Minibinder design against a Bacillus cereus antirepressor domain

The target was the antirepressor protein Ant N-terminal domain-containing protein from Bacillus cereus, possibly represented here by a single domain. The binder was a 63-residue minibinder with three helices.

Target sequence: MKKQTIVDESEQKVVAVEQQLVNFNGAEIMAVKANDEKVYVGVKWVCQGIGLSDDQMKNERKKIQSDLVFRSGWVKLRLPTNGGMQEVICIELQYIPLWLAKISISPNMKLNQPQVTGNLVMYQQRITNALAEAFNFQKESSEMMQESLKKFLV

Starting binder: MSDESVGRVATATRFFLLFITGDDPARASREMYKVVARMTPEEEHAFARRASEAMLELGRALQ

Modelled complex:
């Protein structure tokens, strides 16, 4: 895992201060701490990890920018991509569960895009580990995990 | 929130936890989507808070 500190001279703008690009078996998740002291997740990497097409990714970006709940929780951040430093859309970490819940997995998608359905299982494991890494969490026993799950099932 | 709203948020949170920890994440995702589709913005904010807290708690428990 690689950490970078990014400083942007746009003083009234949300900018990345530290980033972590987390790799799990070829999938990449970009977690970013910004100067507003919030943690963001790069939308591009999540969409690629679950296998969305370019058109589907464009639709997700539009949805994030217009949704009544998400629209106050996204920013554009300059981050390193394969094409160099680019402004990319990021969403606050707290909204990731809601955003994933709003991505439609239809029966038609299962038949026509089985890779997307399969990637949800792999993404499940990667997002948990990536979040632990981004928040400096460590692994615990499965007994402690089950107790934590019980706390939140009600 | 009303009792119905509390119930929807709890149900969505449960399916989110099953999505990240369970053995049938595709089903959990579909059920989560159905519940979230019925939410108001206030319920969506509550679900986001509950689910993200659960995710962070799981991360701490993995320490």
């Amino acid at each position: 895992m690689k950490k970078q500190t990014i400083v942007d001279e746009s003083e009234q703008k949300v900018v990345a201060v530290e980033q972590q690009l987390v790799n799990f078996n070829g999938a990449e998740i970009m977690a970013v701490k910004a100067n507003d002291e919030k943690v963001y997740v790069g939308v591009k990497w999540v969409c690629q990890g679950i296998g969305l097409s370019d058109d589907q990714m464009k639709n997700e970006r539009k949805k994030i920018q217009s949704d009544l709940v998400f629209r106050s929780g996204w920013v554009k951040l300059r981050l390193p991509t394969n094409g160099g430093m680019q402004e990319v859309i990021c969403i606050e970490l707290q909204y990731i569960p809601l955003w994933l819940a709003k991505i439609s997995i239809s029966p038609n998608m299962k038949l026509n895009q089985p890779q997307v359905t399969g990637n949800l299982v792999m993404y499940q494991q990667r997002i948990t580990n990536a979040l632990a890494e981004a928040f400096n969490f460590q692994k615990e026993s499965s007994e402690m995990m089950q107790e934590s799950l019980k706390k939140f099932l009600v | 929130m009303s009792d119905e709203s509390v119930g929807r948020v709890a149900t969505a949170t449960r399916f989110f936890l099953l999505f990240i920890t369970g053995d049938d994440p595709a089903r959990a995702s579909r059920e989560m989507y159905k519940v979230v589709a019925r939410m108001t913005p206030e319920e969506e904010h509550a679900f986001a808070r509950r689910a993200s807290e659960a995710m962070l708690e799981l991360g701490r428990a993995l320490q």

The target's site was largely helical. It combined a nonpolar patch (Val69, Tyr95, Pro97, Leu98 and Ala101), the charged Asp67 and Lys102 beside it, a stretch around Val121, a loop containing Phe137, and a late helix bearing Met145 and Phe152. All structures were predicted, and every outcome was computed from their interfaces, not measured. Each round applied two swaps to the binder that was then the running best.

Round 1. In the Y33K and H45R variant, predicted binding was stronger than in the starting design. In helix 2, the binder's Tyr33 had rested against the target's Lys102 and Ser104, whereas Lys33 hydrogen-bonded to the backbone of Leu100, Ala101 and Ile103. A flexible, amine-tipped side chain suits such a cluster of carbonyls, which may explain the gain, although neither swap was tested alone. In helix 3, Arg45 kept the histidine's contact with the target's Val69 but lost Tyr95. Both swaps were carried forward.

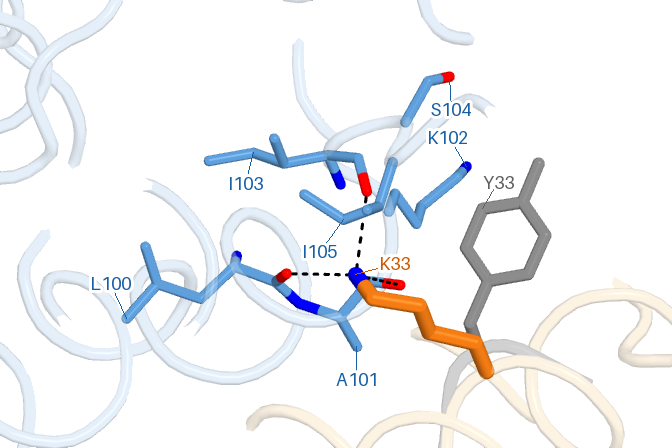
Y33K beside target residues Leu100 to Ile105, with the old side chain in gray, the new one in orange and the target's residues in blue. In every panel, a dashed line is a polar contact in that particular model; a bond that most other predictions lack is treated as absent in the text.

Round 2. When F47L and A48M were introduced, the modelled complex was far weaker and could not be placed with confidence. Both helix 3 residues had touched the target's Leu98, and Ala48 had also met Tyr95. Leucine may have underfilled the ring's space, or methionine may have crowded a spot sized for a methyl group.

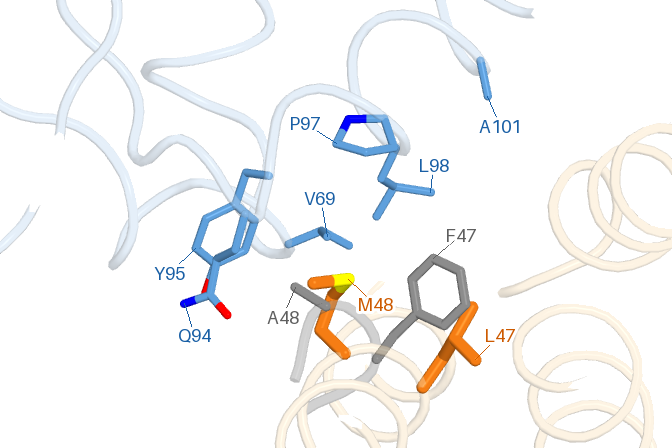
F47L and A48M near the target's Tyr95, Pro97 and Leu98.

Round 3. R14K and M55I were evaluated next, and the verdict was a large predicted loss, with no reliable binding mode. The binder's Arg14 had only grazed the target's Val154, while Met55 had lain against Pro97, Thr128 and Leu131. That made the shorter, branched isoleucine the likelier cause.

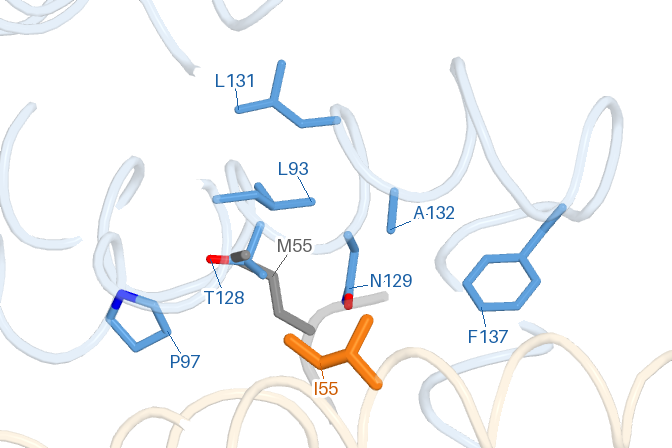
M55I near the target's Pro97, Thr128 and Leu131.

Round 4. The E44P and M55T variant was predicted to bind far more weakly than the running best, and its placement was uncertain. The binder's Glu44 had formed a salt bridge with the target's Lys102 and leaned on Val69 and Leu98. Proline removed that charge and could have disturbed helix 3, while threonine lacked the nonpolar reach of Met55.

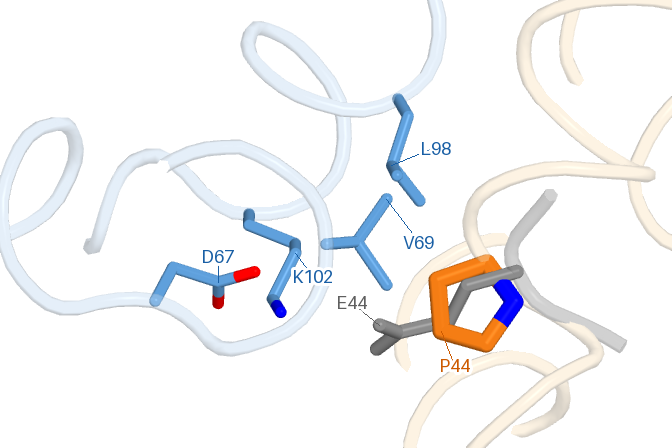
E44P, laid onto the earlier design's pose, near the target's Asp67, Val69, Leu98 and Lys102.

Round 5. With T13Y and A61N, the computed complex was much weaker and had no dependable arrangement. The binder's Thr13 had scarcely reached the target's Phe152, and Ala61 had touched Met145. Both replacements were larger, but these light contacts did not explain so large a loss.

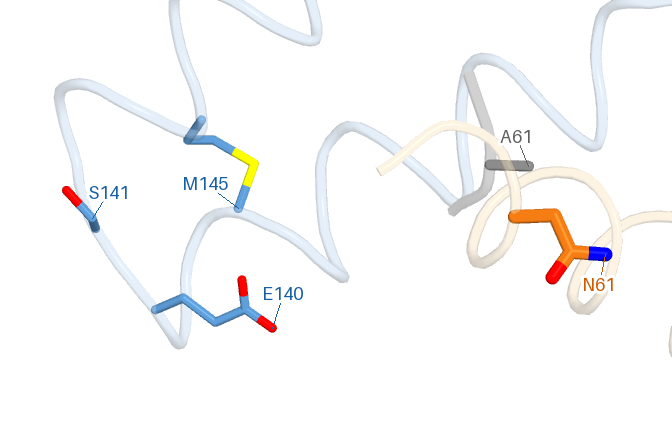
A61N near the target's Glu140, Ser141 and Met145.

Round 6. For F16S and R50N, the verdict was a large predicted loss, and the docking became unreliable. The binder's Phe16, in helix 1, had covered the target's Pro97, whereas Arg50 had only brushed Phe152. A small polar serine may have left a gap, and asparagine, a poor helix former, may have unsettled helix 3.

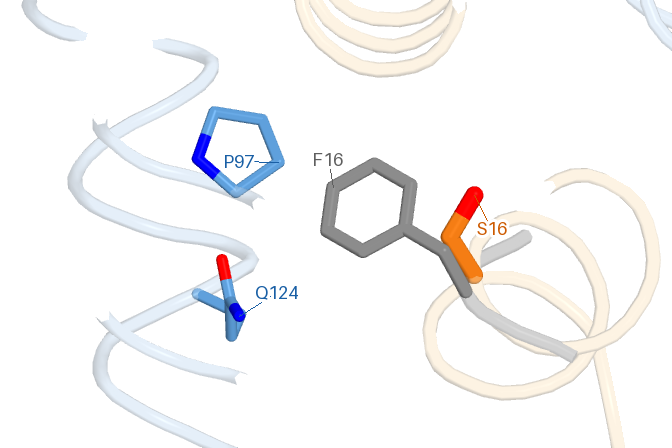
F16S, laid onto the earlier design's pose, near the target's Pro97 and Gln124.

Round 7. In the T13R and F16L variant, predicted binding was far weaker, with no trustworthy model of the complex. Leucine kept the binder's position 16 nonpolar but offered the target's Pro97 less surface. Arginine put a long, charged chain where Thr13 had sat at the edge of the target's Phe152. This round could not separate the two effects.

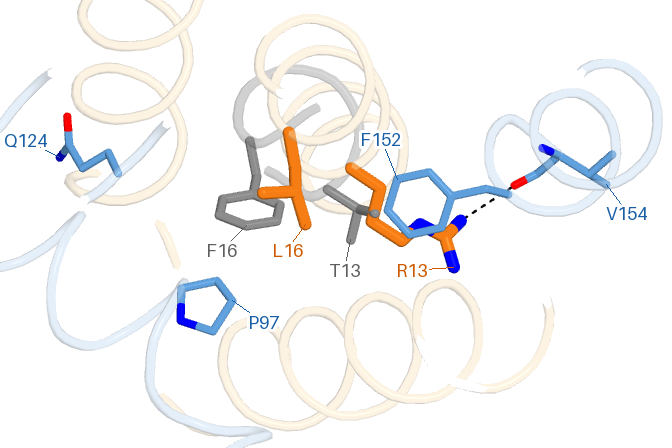
T13R and F16L near the target's Pro97, Gln124, Phe152 and Val154.

Round 8. When E44M and A61H were introduced, the modelled complex was far weaker and its geometry uncertain. Methionine could in principle have kept Glu44's packing and removed its repulsion with the target's Asp67, but it could not pair with Lys102. The salt bridge may have mattered more, though histidine also added bulk beside the target's Met145.

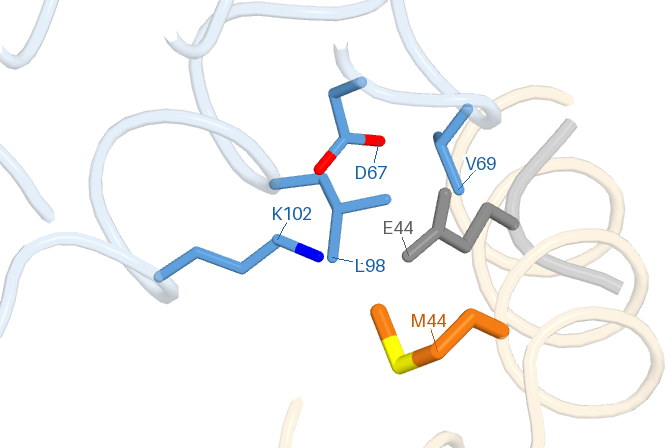
E44M near the target's Asp67, Val69, Leu98 and Lys102.

Round 9. The verdict on F19A and R60M was a predicted gain. In helix 1, Phe19 had pressed against the target's Val121 and Gln124, while Ala19 made a backbone hydrogen bond to Gln125, perhaps because losing the ring allowed a closer approach. Near the end of helix 3, Met60 exchanged arginine's salt bridge with the target's Glu140 for packing along Phe137, Gln138 and Lys139. The binder's Ser52 and Leu56 lost contact with Pro97 and Leu93, respectively. Both swaps were kept, their separate contributions unknown.

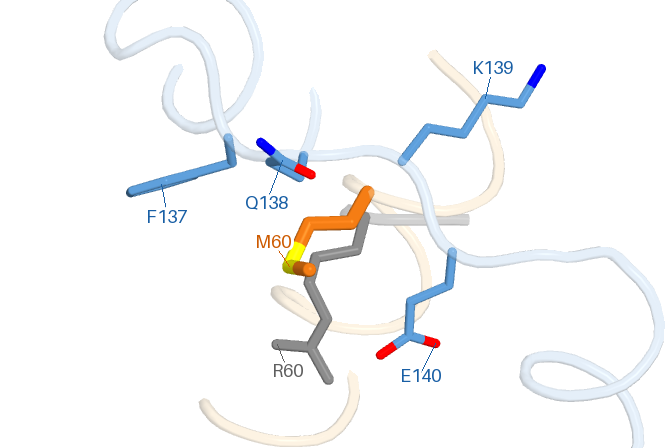
R60M beside the target's Phe137, Gln138, Lys139 and Glu140.

Round 10. The I20A and E44R variant was predicted to bind much more weakly, and no confident complex emerged. Alanine removed most of the side chain that had rested on the target's Gln125. Arginine at the binder's position 44 might have suited the target's Asp67, but it also turned the attraction to Lys102 into a likely repulsion.

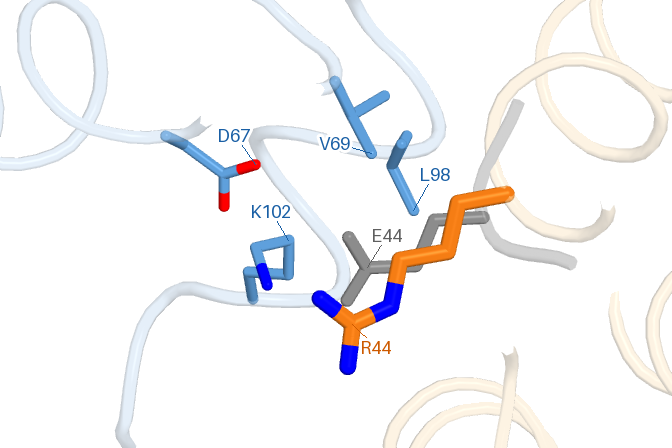
E44R near the target's Asp67, Val69, Leu98 and Lys102.

Round 11. With P25L and E57D, the computed complex was far weaker. In helix 2, Leu25 kept proline's contact with the target's Gln125 but lost Val121. The binder's Glu57 had hydrogen-bonded to the target's Ser148, whereas Asp57 found no stable partner. Aspartate kept the charge but was probably too short, and replacing the proline may also have altered the start of helix 2.

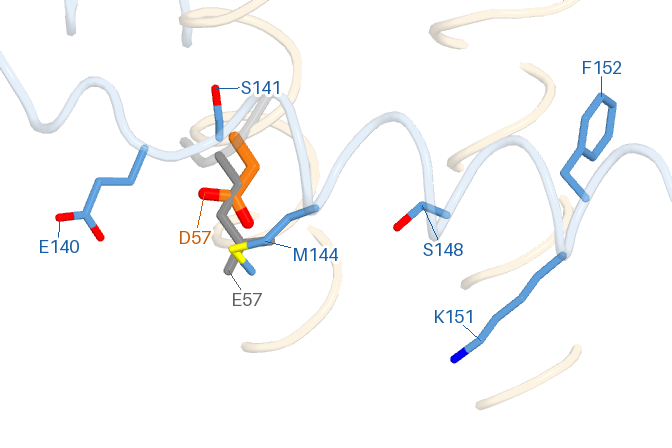
E57D near the target's Met144, Ser148, Lys151 and Phe152.

Round 12. K33R and F47I drew a verdict of large predicted loss, leaving the binding mode unresolved. Arginine preserved the charge of the binder's Lys33, but its broad, flat tip may have fitted poorly among the target's backbone carbonyls at Leu100, Ala101 and Ile103. Isoleucine, like leucine in round 2, removed the aromatic ring that had lain against the target's Leu98.

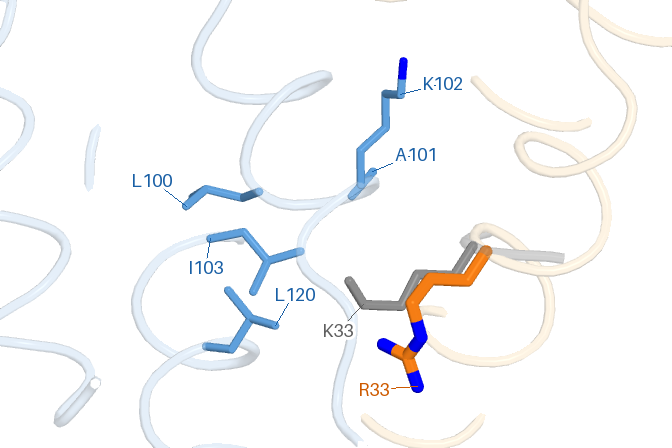
K33R, laid onto the earlier design's pose, near the target's Leu100, Ala101 and Ile103.

Round 13. In the R14V and A61K variant, predicted binding was about as strong as in the running best. The binder's Arg14 had skimmed the target's Phe152 and Leu153, and Ala61 had touched Met145. Neither replacement held a lasting contact, and the binder's Pro41 lost the target's Leu68. Both swapped positions therefore looked peripheral, which pointed toward the partner swaps in rounds 3, 5 and 8. Neither swap was kept.

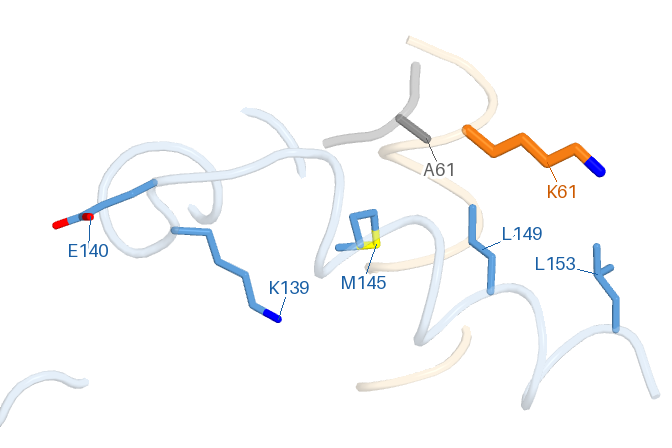
A61K near the target's Lys139, Glu140 and Met145.

Round 14. When F16L and T21V were introduced, the modelled complex was tighter. In helix 1, Thr21 had held no consistent contact, but Val21 settled against the target's Phe152, plausibly because a methyl suits an aromatic ring better than a hydroxyl does. Leu16 only grazed the target's Pro97 and Gln124. The binder's Met55 gained a backbone hydrogen bond to Asn129, while Pro41 and Arg45 lost contacts with Leu68. Since F16L was tolerated here, T13R became the likelier cause in round 7, although the surrounding sequence had changed. Both swaps were carried forward.

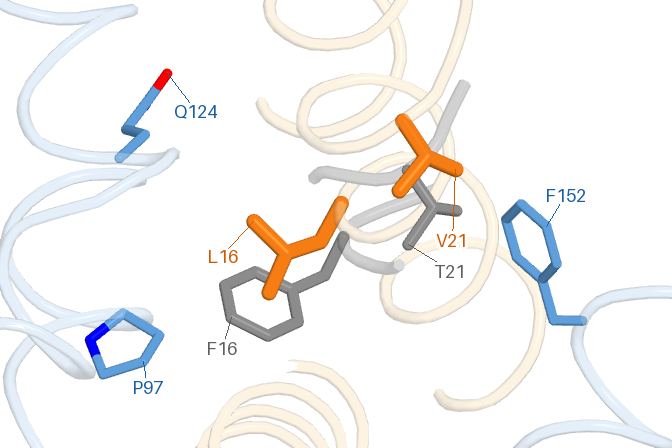
F16L and T21V near the target's Pro97, Gln124 and Phe152.

Round 15. For S29K and F47N, the verdict was a large predicted loss, with no convincing placement. In helix 2, Ser29 had hydrogen-bonded to the target's Gln124, and lysine may have been too long for that space. Asparagine put a polar amide where the binder's Phe47 had met the target's nonpolar Leu98.

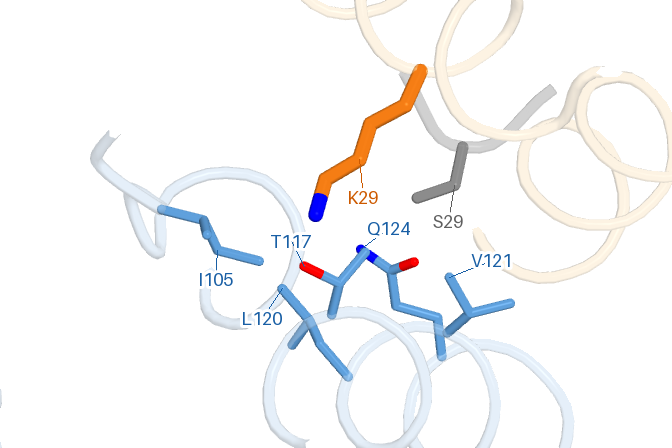
S29K, laid onto the earlier design's pose, near the target's Leu120, Val121 and Gln124.

Round 16. The L17I and L56H variant was predicted to bind more weakly than the running best. The binder's Ile17 still touched the target's Phe152, but His56 lost leucine's packing on Phe137 and Lys139, suggesting that this loop preferred a nonpolar partner. The binder's Ala19 and Ser29 also lost their hydrogen bonds, and Val21 left Phe152. New contacts from Leu16 and Met32 to the target's Gln124, and from Pro41 to Leu68, apparently did not compensate.

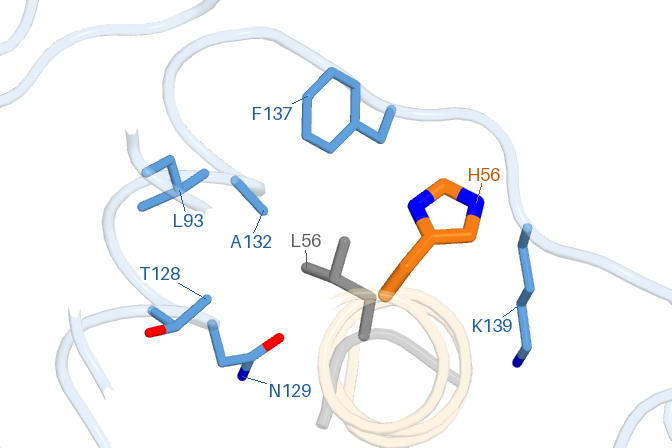
L56H near the target's Ala132, Phe137 and Lys139.

Round 17. With E44F and M55S, the computed complex was much weaker and could not be positioned reliably. Phenylalanine was another replacement for the binder's Glu44 that could not pair with the target's Lys102. Serine was probably too short and polar to cover the target's Pro97 and Thr128 as Met55 had. Either change could have been enough.

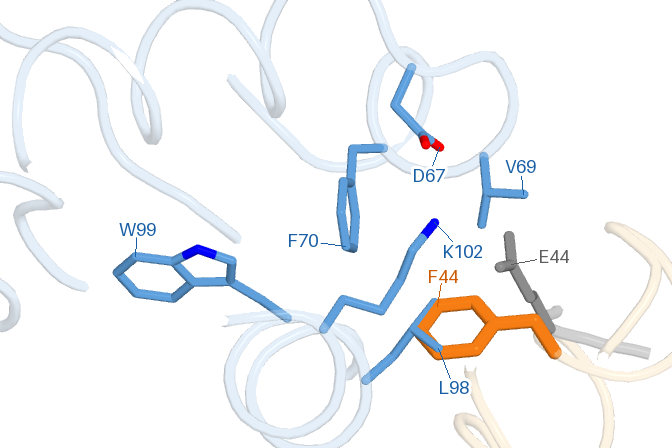
E44F, laid onto the earlier design's pose, near the target's Asp67, Val69, Leu98 and Lys102.

Round 18. The verdict on L17I and R45P was a large predicted loss, without a credible docked structure. The binder's Leu17 had touched the target's Phe152, and Arg45 had touched Val69. Since Ile17 had kept its contact in round 16, proline was the stronger suspect: lacking a backbone NH, it could have distorted helix 3 right beside Glu44.

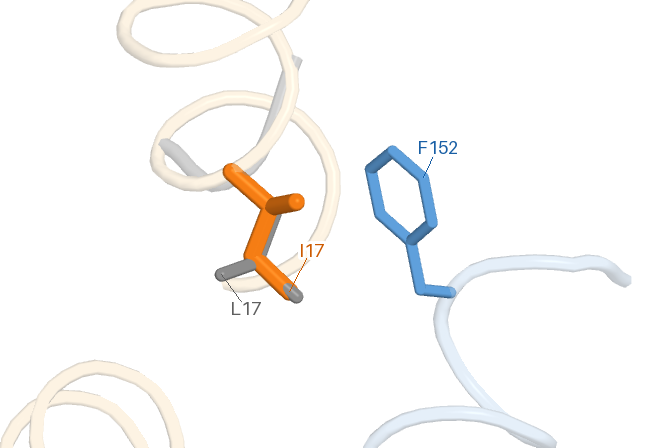
L17I, laid onto the earlier design's pose, beside the target's Phe152.

The best design overall came from round 14 and carried F16L, F19A, T21V, Y33K, H45R and R60M. It was predicted to bind far better than the starting design, with a confidently modelled interface.

Final binder: MSDESVGRVATATRFLLLAIVGDDPARASREMKKVVARMTPEEERAFARRASEAMLELGMALQ

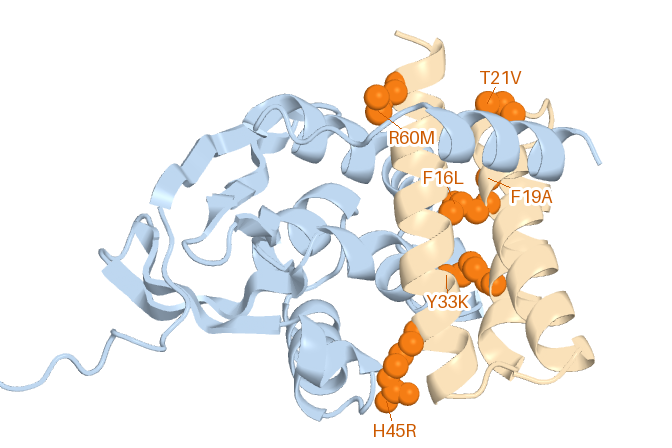
The whole final complex, with the target in pale blue, the binder in pale orange and the side chains that differ from the start as orange spheres.

For this target, the predictions favored a helix 3 laid across the nonpolar patch, with Glu44 paired to the target's Lys102, aromatic Phe47 on Leu98, small Ala48 against Tyr95 and Leu98, and long, unbranched Met55 over Pro97 and Thr128. Every variant that replaced one of these fared far worse, though always alongside a second swap. Nonpolar Leu56 appeared to suit the target's Phe137 loop. Met60 arrived with a gain but was not among the final design's contacts.

In helix 2, the predictions favored Lys33 reaching the target's backbone at Leu100, Ala101 and Ile103, and a small hydrogen-bonding Ser29 facing Gln124. In helix 1, they favored a small residue at 19 with Ile20 beside the target's Gln125, and nonpolar residues at 17 and 21 against Phe152. Binder positions 14 and 61 seemed to offer some freedom. The predictions argued against losing the acid at 44, putting proline at 44 or 45, placing polar side chains at 47, 55 or 56, and adding bulk at 13 or 48.